# DinB-like domain-containing protein: a nanobody interface, swap by swap

Target, the DinB-like domain-containing protein from Exiguobacterium: MTDWQQALDRHVGVGVRTTRDLIRLIQPEDWDKRPISGKRSVYEVAVHLAVLLEADLRIATGATADEMAQFYAVPVLPEQLVDRLDQSWQYYQDRLMADFSTETTYWGVTDSTTGWLLEAAVHLYHHRSQLLDYLNLLGYDIKLDLFE

Starting nanobody, numbered sequentially along the chain: QVQLQESGGGLVQAGGSLRLSCAASGRTFFPEYEGWFRQAPGKEREFVAAIHLDGDSTKYVDSVKGRFTISRDNSKNTVYLEMNSLKPEDTAVYYCGATDLFGGGREDSEAYFYWGQGTQVTVSS

A model of the two together, with the target as the first chain:
Amino acid sequence: MTDWQQALDRHVGVGVRTTRDLIRLIQPEDWDKRPISGKRSVYEVAVHLAVLLEADLRIATGATADEMAQFYAVPVLPEQLVDRLDQSWQYYQDRLMADFSTETTYWGVTDSTTGWLLEAAVHLYHHRSQLLDYLNLLGYDIKLDLFE
Amino acid sequence: QVQLQESGGGLVQAGGSLRLSCAASGRTFFPEYEGWFRQAPGKEREFVAAIHLDGDSTKYVDSVKGRFTISRDNSKNTVYLEMNSLKPEDTAVYYCGATDLFGGGREDSEAYFYWGQGTQVTVSS
């Protein structure tokens, strides 16, 4: 396993664990709340987090618009979100270990396999921060350990 | 199934205004970006404006800056394009598109995942 594979496994793993911790804290009455007017709800951000590692890599490896439409049509109930996140993490880990050396061009964007894996990682952390801020705005006093 | 549906097109005199709407349906699809593109006969689809769906980040092609405004109401799952001071060169079929690609490419139509059917905007002189 290369240094890049080890680094991504560690850092995305922390992102997944901390996202899981946040999802588990969400109270039943808060799922439909929109802490910032005109923005996504708590549920919408959480379900996006739960699928994005898998969604990004499916797109990067050539999923068609119809295939992604089918992917997004599957409902995810709040009680299923942690399992769905863990499925996305497994999908990511499988690709992390298998395909690290080719440049791909999908949807008009060209990057290496490593570039797409990094894009998914930064995408996860972007929305993790969004969910954390949402919960803080709702009065959850949450502090994440970003590096453990 | 995710669907994008444009509305609000029509015929307007130069200097006039139109508001386009793009309503999205679908259960769990919440794209990172939605954008408006336009296509005149015989031309490639060109970028007009895009918006990040959870931020205030917007982009516009230079020819529409100050005249067009893109906005989003997530509670209605709808993106709007307010078009003011319309010119004959704005005449085109306007398409809304959505993408879940995080990061660059939002000005590139090939980065967009879903497309609506389009709505005609005709600006007479």
């Amino acid at each position: 396993m290369t240094d890049w594979q080890q680094a991504l496994d560690r850092h995305v793993g922390v992102g997944v664990r901390t996202t899981r911790d946040l999802i588990r804290l969400i109270q039943p009455e808060d799922w439909d709340k929109r802490p910032i007017s005109g923005k996504r709800s708590v549920y919408e951000v959480a379900v996006h987090l739960a699928v994005l590692l898998e969604a990004d890599l499916r797109i990067a490896t050539g999923a068609t618009a119809d295939e992604m439409a089918q992917f997004y049509a599957v409902p995810v109930l709040p009680e299923q979100l942690v399992d769905r996140l863990d499925q996305s993490w497994q999908y990511y880990q499988d690709r992390l270990m298998a395909d690290f050396s080719t440049e791909t061009t999908y949807w008009g964007v060209t990057d290496s396999t490593t570039g797409w894996l990094l894009e998914a990682a930064v995408h996860l952390y972007h929305h993790r921060s969004q969910l954390l801020d949402y919960l803080n705005l709702l009065g959850y006093d949450i502090k994440l350990d970003l590096f453990e | 199934q995710v669907q994008l549906q444009e509305s609000g097109g029509g015929l307007v005199q130069a200097g006039g205004s139109l508001r386009l709407s793009c309503a999205a349906s679908g259960r769990t699809f919440f794209p990172e970006y939605e954008g408006w593109f336009r296509q005149a006969p015989g031309k490639e689809r060109e970028f007009v404006a895009a918006i990040h769906l959870d931020g205030d980040s917007t982009k516009y092609v230079d020819s529409v800056k100050g005249r067009f405004t893109i906005s989003r109401d997530n509670s209605k799952n709808t993106v709007y394009l307010e078009m003011n001071s319309l010119k004959p060169e704005d005449t085109a079929v306007y398409y809304c598109g959505a993408t879940d690609l995080f990061g660059g490419g939002r000005e590139d139509s090939e980065a967009y995942f879903y497309w609506g059917q389009g709505t005609q905007v005709t600006v007479s002189s």

Every structure and every binding outcome on this page is computed; no laboratory measurement of affinity supports any of them.

## CDR2 and CDR1 beside R40 and E44

Trial 1 makes one swap in the starting nanobody, which serves as the first template: L53F, in CDR2. The variant scores below the template, which stays as it is. In the template, L53 makes only slight contact with the target's R40. The model doesn't place F53 reliably, so there are no new contacts to compare. Phenylalanine is bulkier than leucine and may be harder to fit here, but that is a guess from size alone.

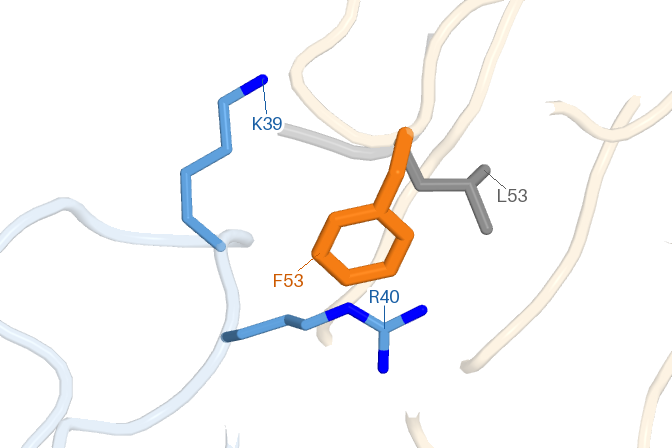
Close-up of L53F, with the old side chain in gray, the new one in orange, and the target's K39 and R40 in blue. Dashes in these pictures mark polar contacts in a single prediction; the text follows the consensus of the predictions, so the two can differ.

Trial 2 swaps F30E in CDR1. Computed binding goes down, and the template is kept. F30 rests against the target's E44 in the template, while the glutamate has no dependable modelled position. A likely reason is charge: the swap brings a second acidic group towards E44, where an uncharged ring sat before.

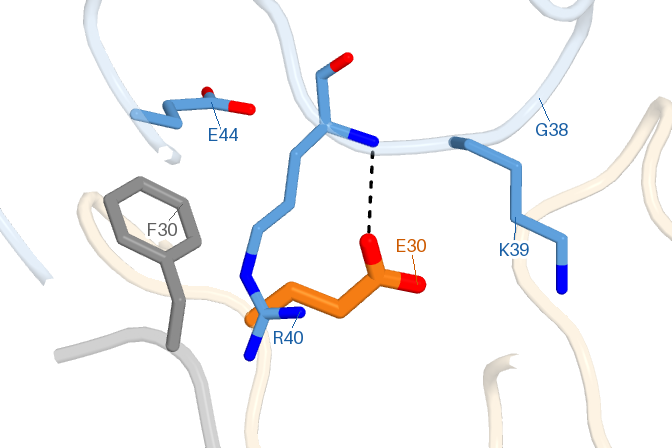
Close-up of F30E, with the target's G38, K39, R40 and E44.

## CDR3 beside E119 and A69

Trial 3 pairs two CDR3 swaps, F102S and Y114R. The double variant is a poorer predicted binder, so neither swap is carried forward. F102 starts with a backbone H-bond to the target's E119 and with its ring against V122, H123 and H126. S102 keeps only a faint contact with E119. Y114 sits against A69, and R114 finds no lasting partner. Some contacts appear elsewhere, including E32 against H48 and F113 against A69, while P31 loses its backbone H-bond to R40. Serine is probably too small and polar to replace the ring, though the pair can't show how much each swap costs.

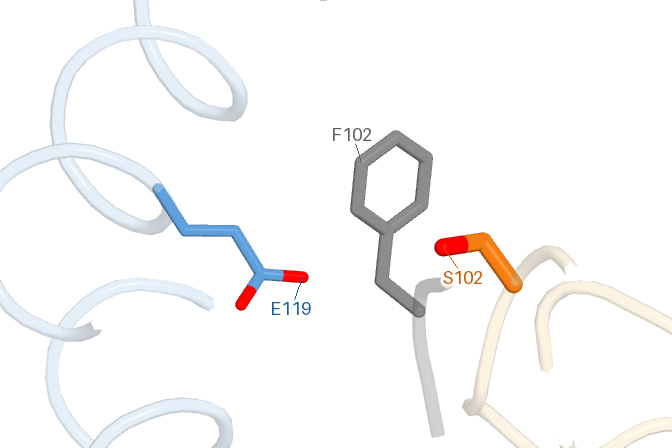
Close-up of F102S, with the old binder laid onto the new pose and the target's E119 shown.

## CDR1 and CDR2 around R40 and H48

Trial 4 combines F29L in CDR1 with D54W in CDR2. The result scores far below the template, which remains in place. F29 has no steady target contact at this stage, but D54 forms a salt bridge with the target's R40. Neither new side chain gets a trustworthy position in the model. Tryptophan has no negative charge to offer R40, which may explain part of the drop; the share due to F29L is unknown.

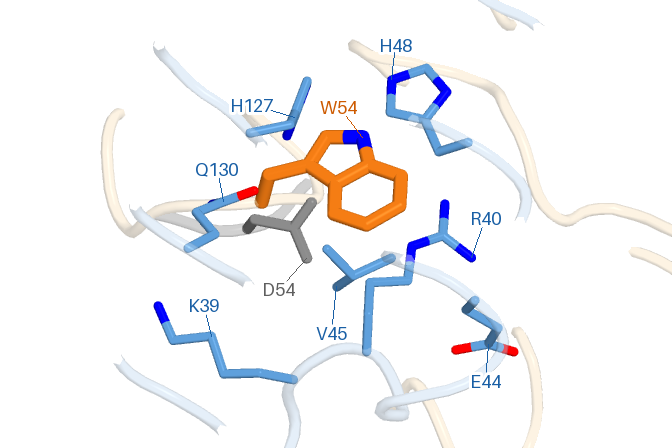
Close-up of D54W, with the target's K39, R40, E44, V45, H48, H127 and Q130.

Trial 5 swaps P31L in CDR1. This variant is a better predicted binder and becomes the new template. Residue 31 has a backbone H-bond to the target's R40 both before and after, and the leucine side chain shows no target contact of its own. The one listed gain is next door, where F29 now rests against H48. That may help, since it adds a ring to the interface, but the contacts explain the improvement only thinly.

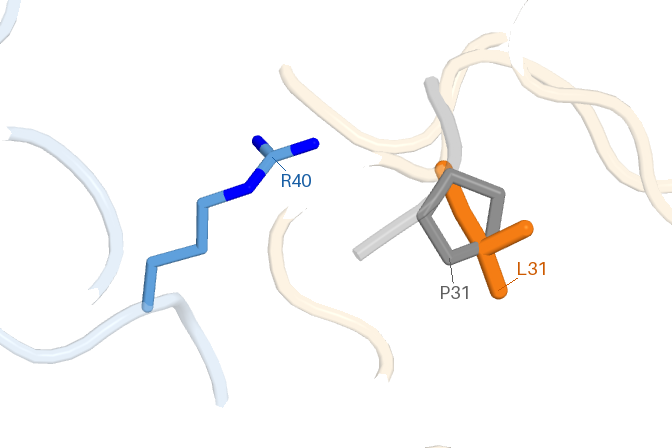
Close-up of P31L, with the target's R40.

Trial 6 makes two CDR1 swaps, F29I and Y33G. Computed binding is about level with the template, and the swaps are not kept. F29 now has backbone H-bonds to the target's R40 and H48, and its side chain touches E44, V47, H48 and Y72. I29 keeps the R40 bond and the E44 contact only. Residue 33 has no steady contact in either form. D100 also loses its H-bond to Y72, and G103 its backbone H-bond to E119. Meanwhile F30 picks up V47 and H48, which perhaps offsets the smaller, non-aromatic side chain at 29.

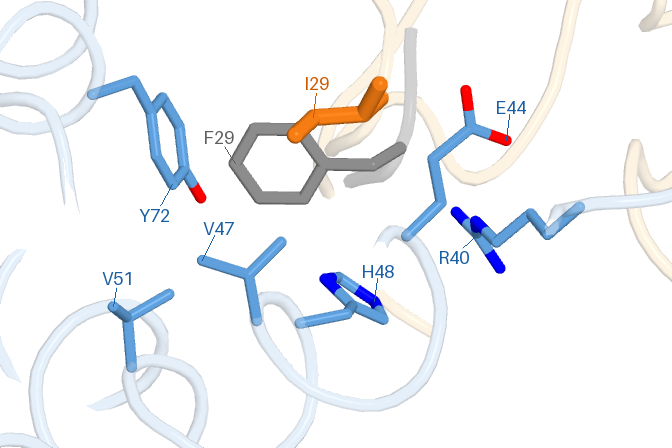
Close-up of F29I, with the target's R40, E44, V47, H48, V51 and Y72.

Trial 7 returns to CDR2 with D54M alone. The variant scores below the template, which stands. D54 holds a salt bridge with the target's R40 and H-bonds to H127 and Q130. M54 still lies against R40 and Q130, but only through nonpolar contact. The simplest inference is that an uncharged side chain can't replace the aspartate's pairing with a positive arginine.

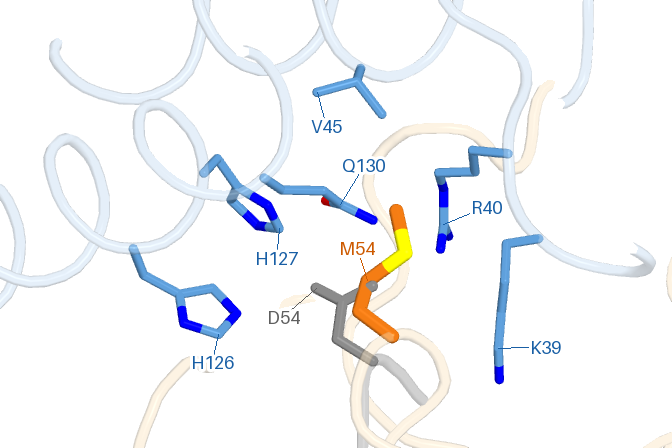
Close-up of D54M, with the target's K39, R40, V45, H126, H127 and Q130.

## CDR1 and CDR3 between Y72 and W107

Trial 8 joins R27I in CDR1 to G104P in CDR3. Together they give a better predicted binder, and both enter the template. R27's side chain H-bonds to the backbone of the target's Y72; I27 gives that up and sits against A73 instead. Residue 104 has no steady contact before or after, and the neighboring G103 loses its backbone H-bond to E119. Isoleucine beside alanine is a reasonable nonpolar match, but the credit can't be divided between the two swaps.

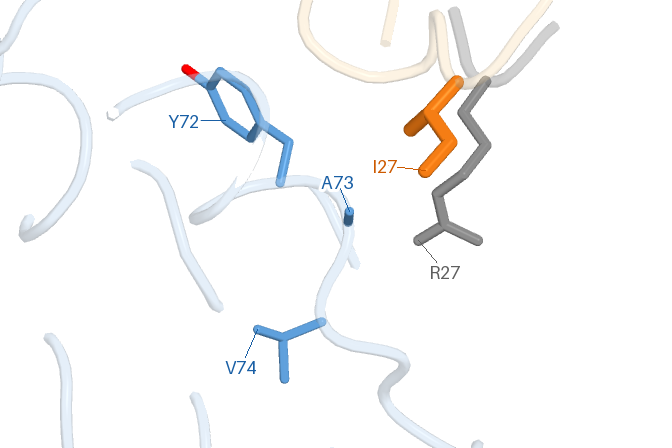
Close-up of R27I, with the target's Y72, A73 and V74.

Trial 9 puts two swaps into CDR3, E110Y and F113G. Computed binding goes down, and the template is unchanged. Residue 110 touches the target's G108 as either glutamate or tyrosine. F113, however, lies against I59 and W107, and G113 keeps just a trace of contact with W107. D100 gains an H-bond to Y106 and contacts with Y106 and W107, yet the outcome is still worse. Glycine has no side chain to fill the place of the ring, which probably matters, though E110Y isn't tested separately.

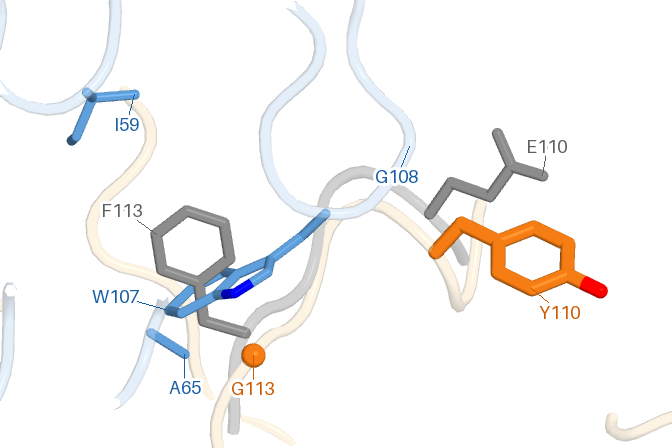
Close-up of E110Y and F113G, with the target's I59, A65, W107 and G108.

## CDR1, CDR2 and CDR3 around Y72

Trial 10 swaps F29Y in CDR1 and D100K in CDR3. The pair is a poorer predicted binder than the template, which is retained. Y29 keeps the backbone H-bonds to the target's R40 and H48 and most of the ring's neighbors, losing only V51. D100 trades its H-bond to Y72 for a lysine that forms a salt bridge with the target's D56 and touches I59 and W107. The binder's framework R72 also gains an H-bond to the backbone of G38. On paper these contacts look favorable, so they don't explain the drop.

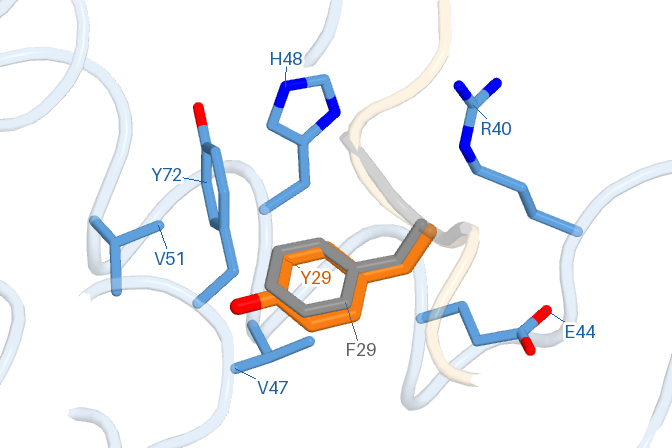
Close-up of F29Y, with the target's R40, E44, V47, H48, V51 and Y72.

Trial 11 combines G55L in CDR2 with D100Y in CDR3. The double variant scores above the template and replaces it. G55 has only a passing contact with the target's K39, whereas L55 rests against H126. D100 gives up its H-bond to Y72, and Y100 lies against M68 and Y72. In CDR1, F30 gains V47, H48 and V51 as F29 loses its contacts with H48 and V51. Two larger side chains now cover more of the target, which plausibly helps, but neither swap is isolated.

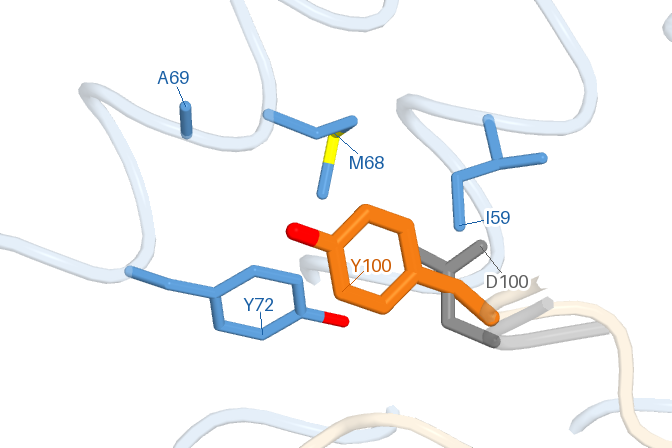
Close-up of D100Y, with the target's I59, M68, A69 and Y72.

Trial 12 tries F29Y by itself. It scores far below the template, and F29 stays. The phenylalanine has a backbone H-bond to the target's R40 and touches E44 and V47. The tyrosine keeps all of that and adds H48, V51 and Y72, while N74 gains H-bonds to G38. Against those gains, F30 loses V47, H48 and V51. The added polar hydroxyl may suit this spot poorly, but the contacts don't account for so large a fall.

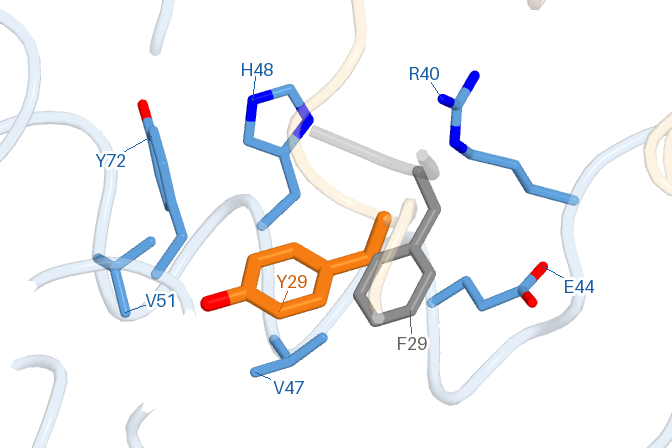
Close-up of F29Y in the later template, with the target's R40, E44, V47, H48, V51 and Y72.

## CDR3 and CDR1 from W107 to H126

Trial 13 swaps E110K in CDR3. Computed binding hardly moves, and the template is left alone. E110 only grazes the target's W107 and G108; K110 settles against G108. A111 gains a backbone-to-backbone H-bond with W107, while N74 loses its contacts with S37. Reversing the charge probably matters little because residue 110 has no charged partner in either model.

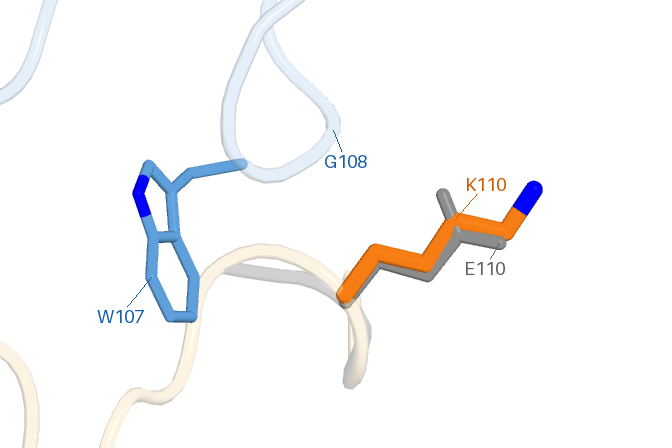
Close-up of E110K, with the target's W107 and G108.

Trial 14 makes two CDR3 swaps, Y100R and F102L. The variant falls far below the template in predicted binding, and neither swap is adopted. Y100 covers M68 and Y72. R100 instead forms a salt bridge with the target's D56, H-bonds to Y72 and touches I59. F102 loses V122 and H126 on becoming leucine, keeping H123. F30 also loses V47, H48 and V51. The new salt bridge evidently doesn't make up for the rest, perhaps because two aromatic rings are gone at once.

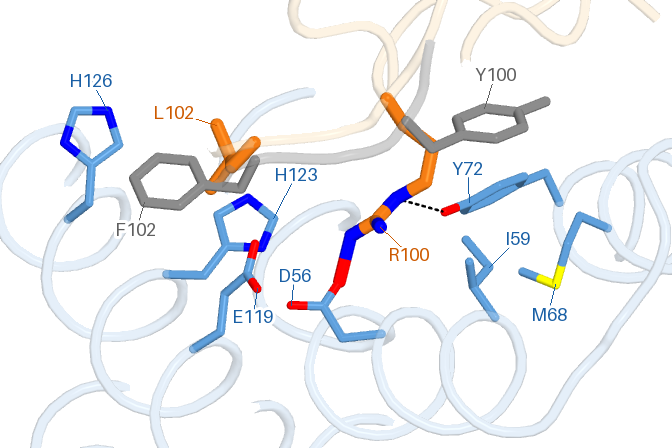
Close-up of Y100R and F102L, with the target's D56, I59, M68, Y72, E119, H123 and H126.

Trial 15 swaps F30N in CDR1 and F102L in CDR3. It is a poorer predicted binder, so the template survives. F30 lies against V47, H48, V51 and Y72; N30 H-bonds to H48 and touches Y72, but loses both valines. L102 again keeps H123 alone. E32 also loses its contact with H123 and its H-bond to H127. A small polar side chain is a weak match for valines, a likely part of the cost, with F102L's share unresolved.

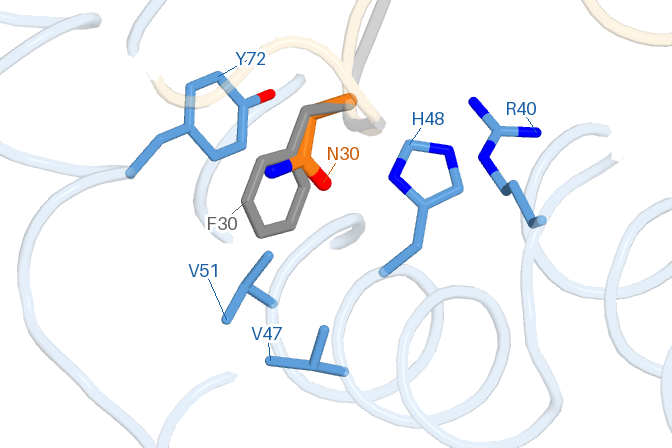
Close-up of F30N, with the target's R40, V47, H48, V51 and Y72.

## The final interface

The overall best is the template set in trial 11, which carries R27I, P31L, G55L, D100Y and G104P. It is predicted to bind far better than the starting nanobody.

Final nanobody: QVQLQESGGGLVQAGGSLRLSCAASGITFFLEYEGWFRQAPGKEREFVAAIHLDLDSTKYVDSVKGRFTISRDNSKNTVYLEMNSLKPEDTAVYYCGATYLFGPGREDSEAYFYWGQGTQVTVSS

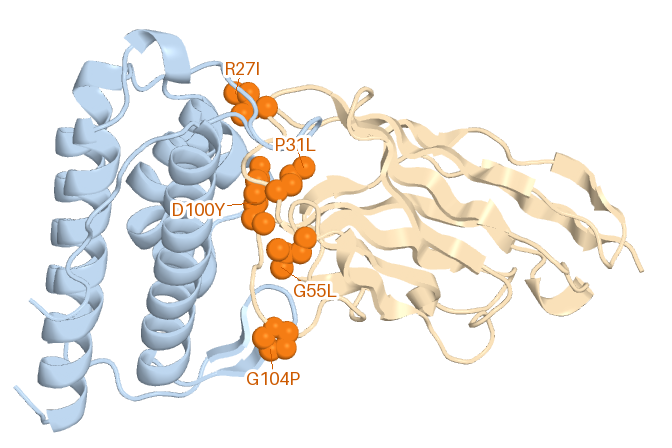
The whole final complex, with the target in pale blue, the binder in pale orange, and the side chains that differ from the start as orange spheres.

## What this target wants from a binder

The predictions favor an acid at position 54, facing the target's R40. D54M does worse alone, and D54W does far worse alongside F29L. E32 is never swapped, but its modelled bonds to R40, H48, H123 and H127 make it a sensible residue to keep.

In CDR1, they favor phenylalanine at 30, against V47, H48, V51 and Y72: glutamate fails alone, and asparagine fails in a pair. Phenylalanine also looks best kept at 29. Tyrosine is much worse there by itself, although isoleucine, tested with Y33G, holds level. Leucine beats proline at 31, for reasons the contacts barely show. Isoleucine at 27 is promising, but it was only tested with G104P.

In CDR3, a large aromatic side chain seems to suit 102, beside V122, H123 and H126, and 113, beside I59, A65 and W107. The evidence for both comes only from paired swaps. Tyrosine at 100, against M68 and Y72, arrives together with L55, which meets H126, so those two share the credit. Position 110 tolerates a change of charge.

What to avoid, by these predictions, is losing the acid at 54, placing an acid at 30 near E44, or putting phenylalanine at 53. Lysine or arginine at 100 also looks unwise: each reaches the target's D56, yet both variants carrying them score worse, with a second swap present each time.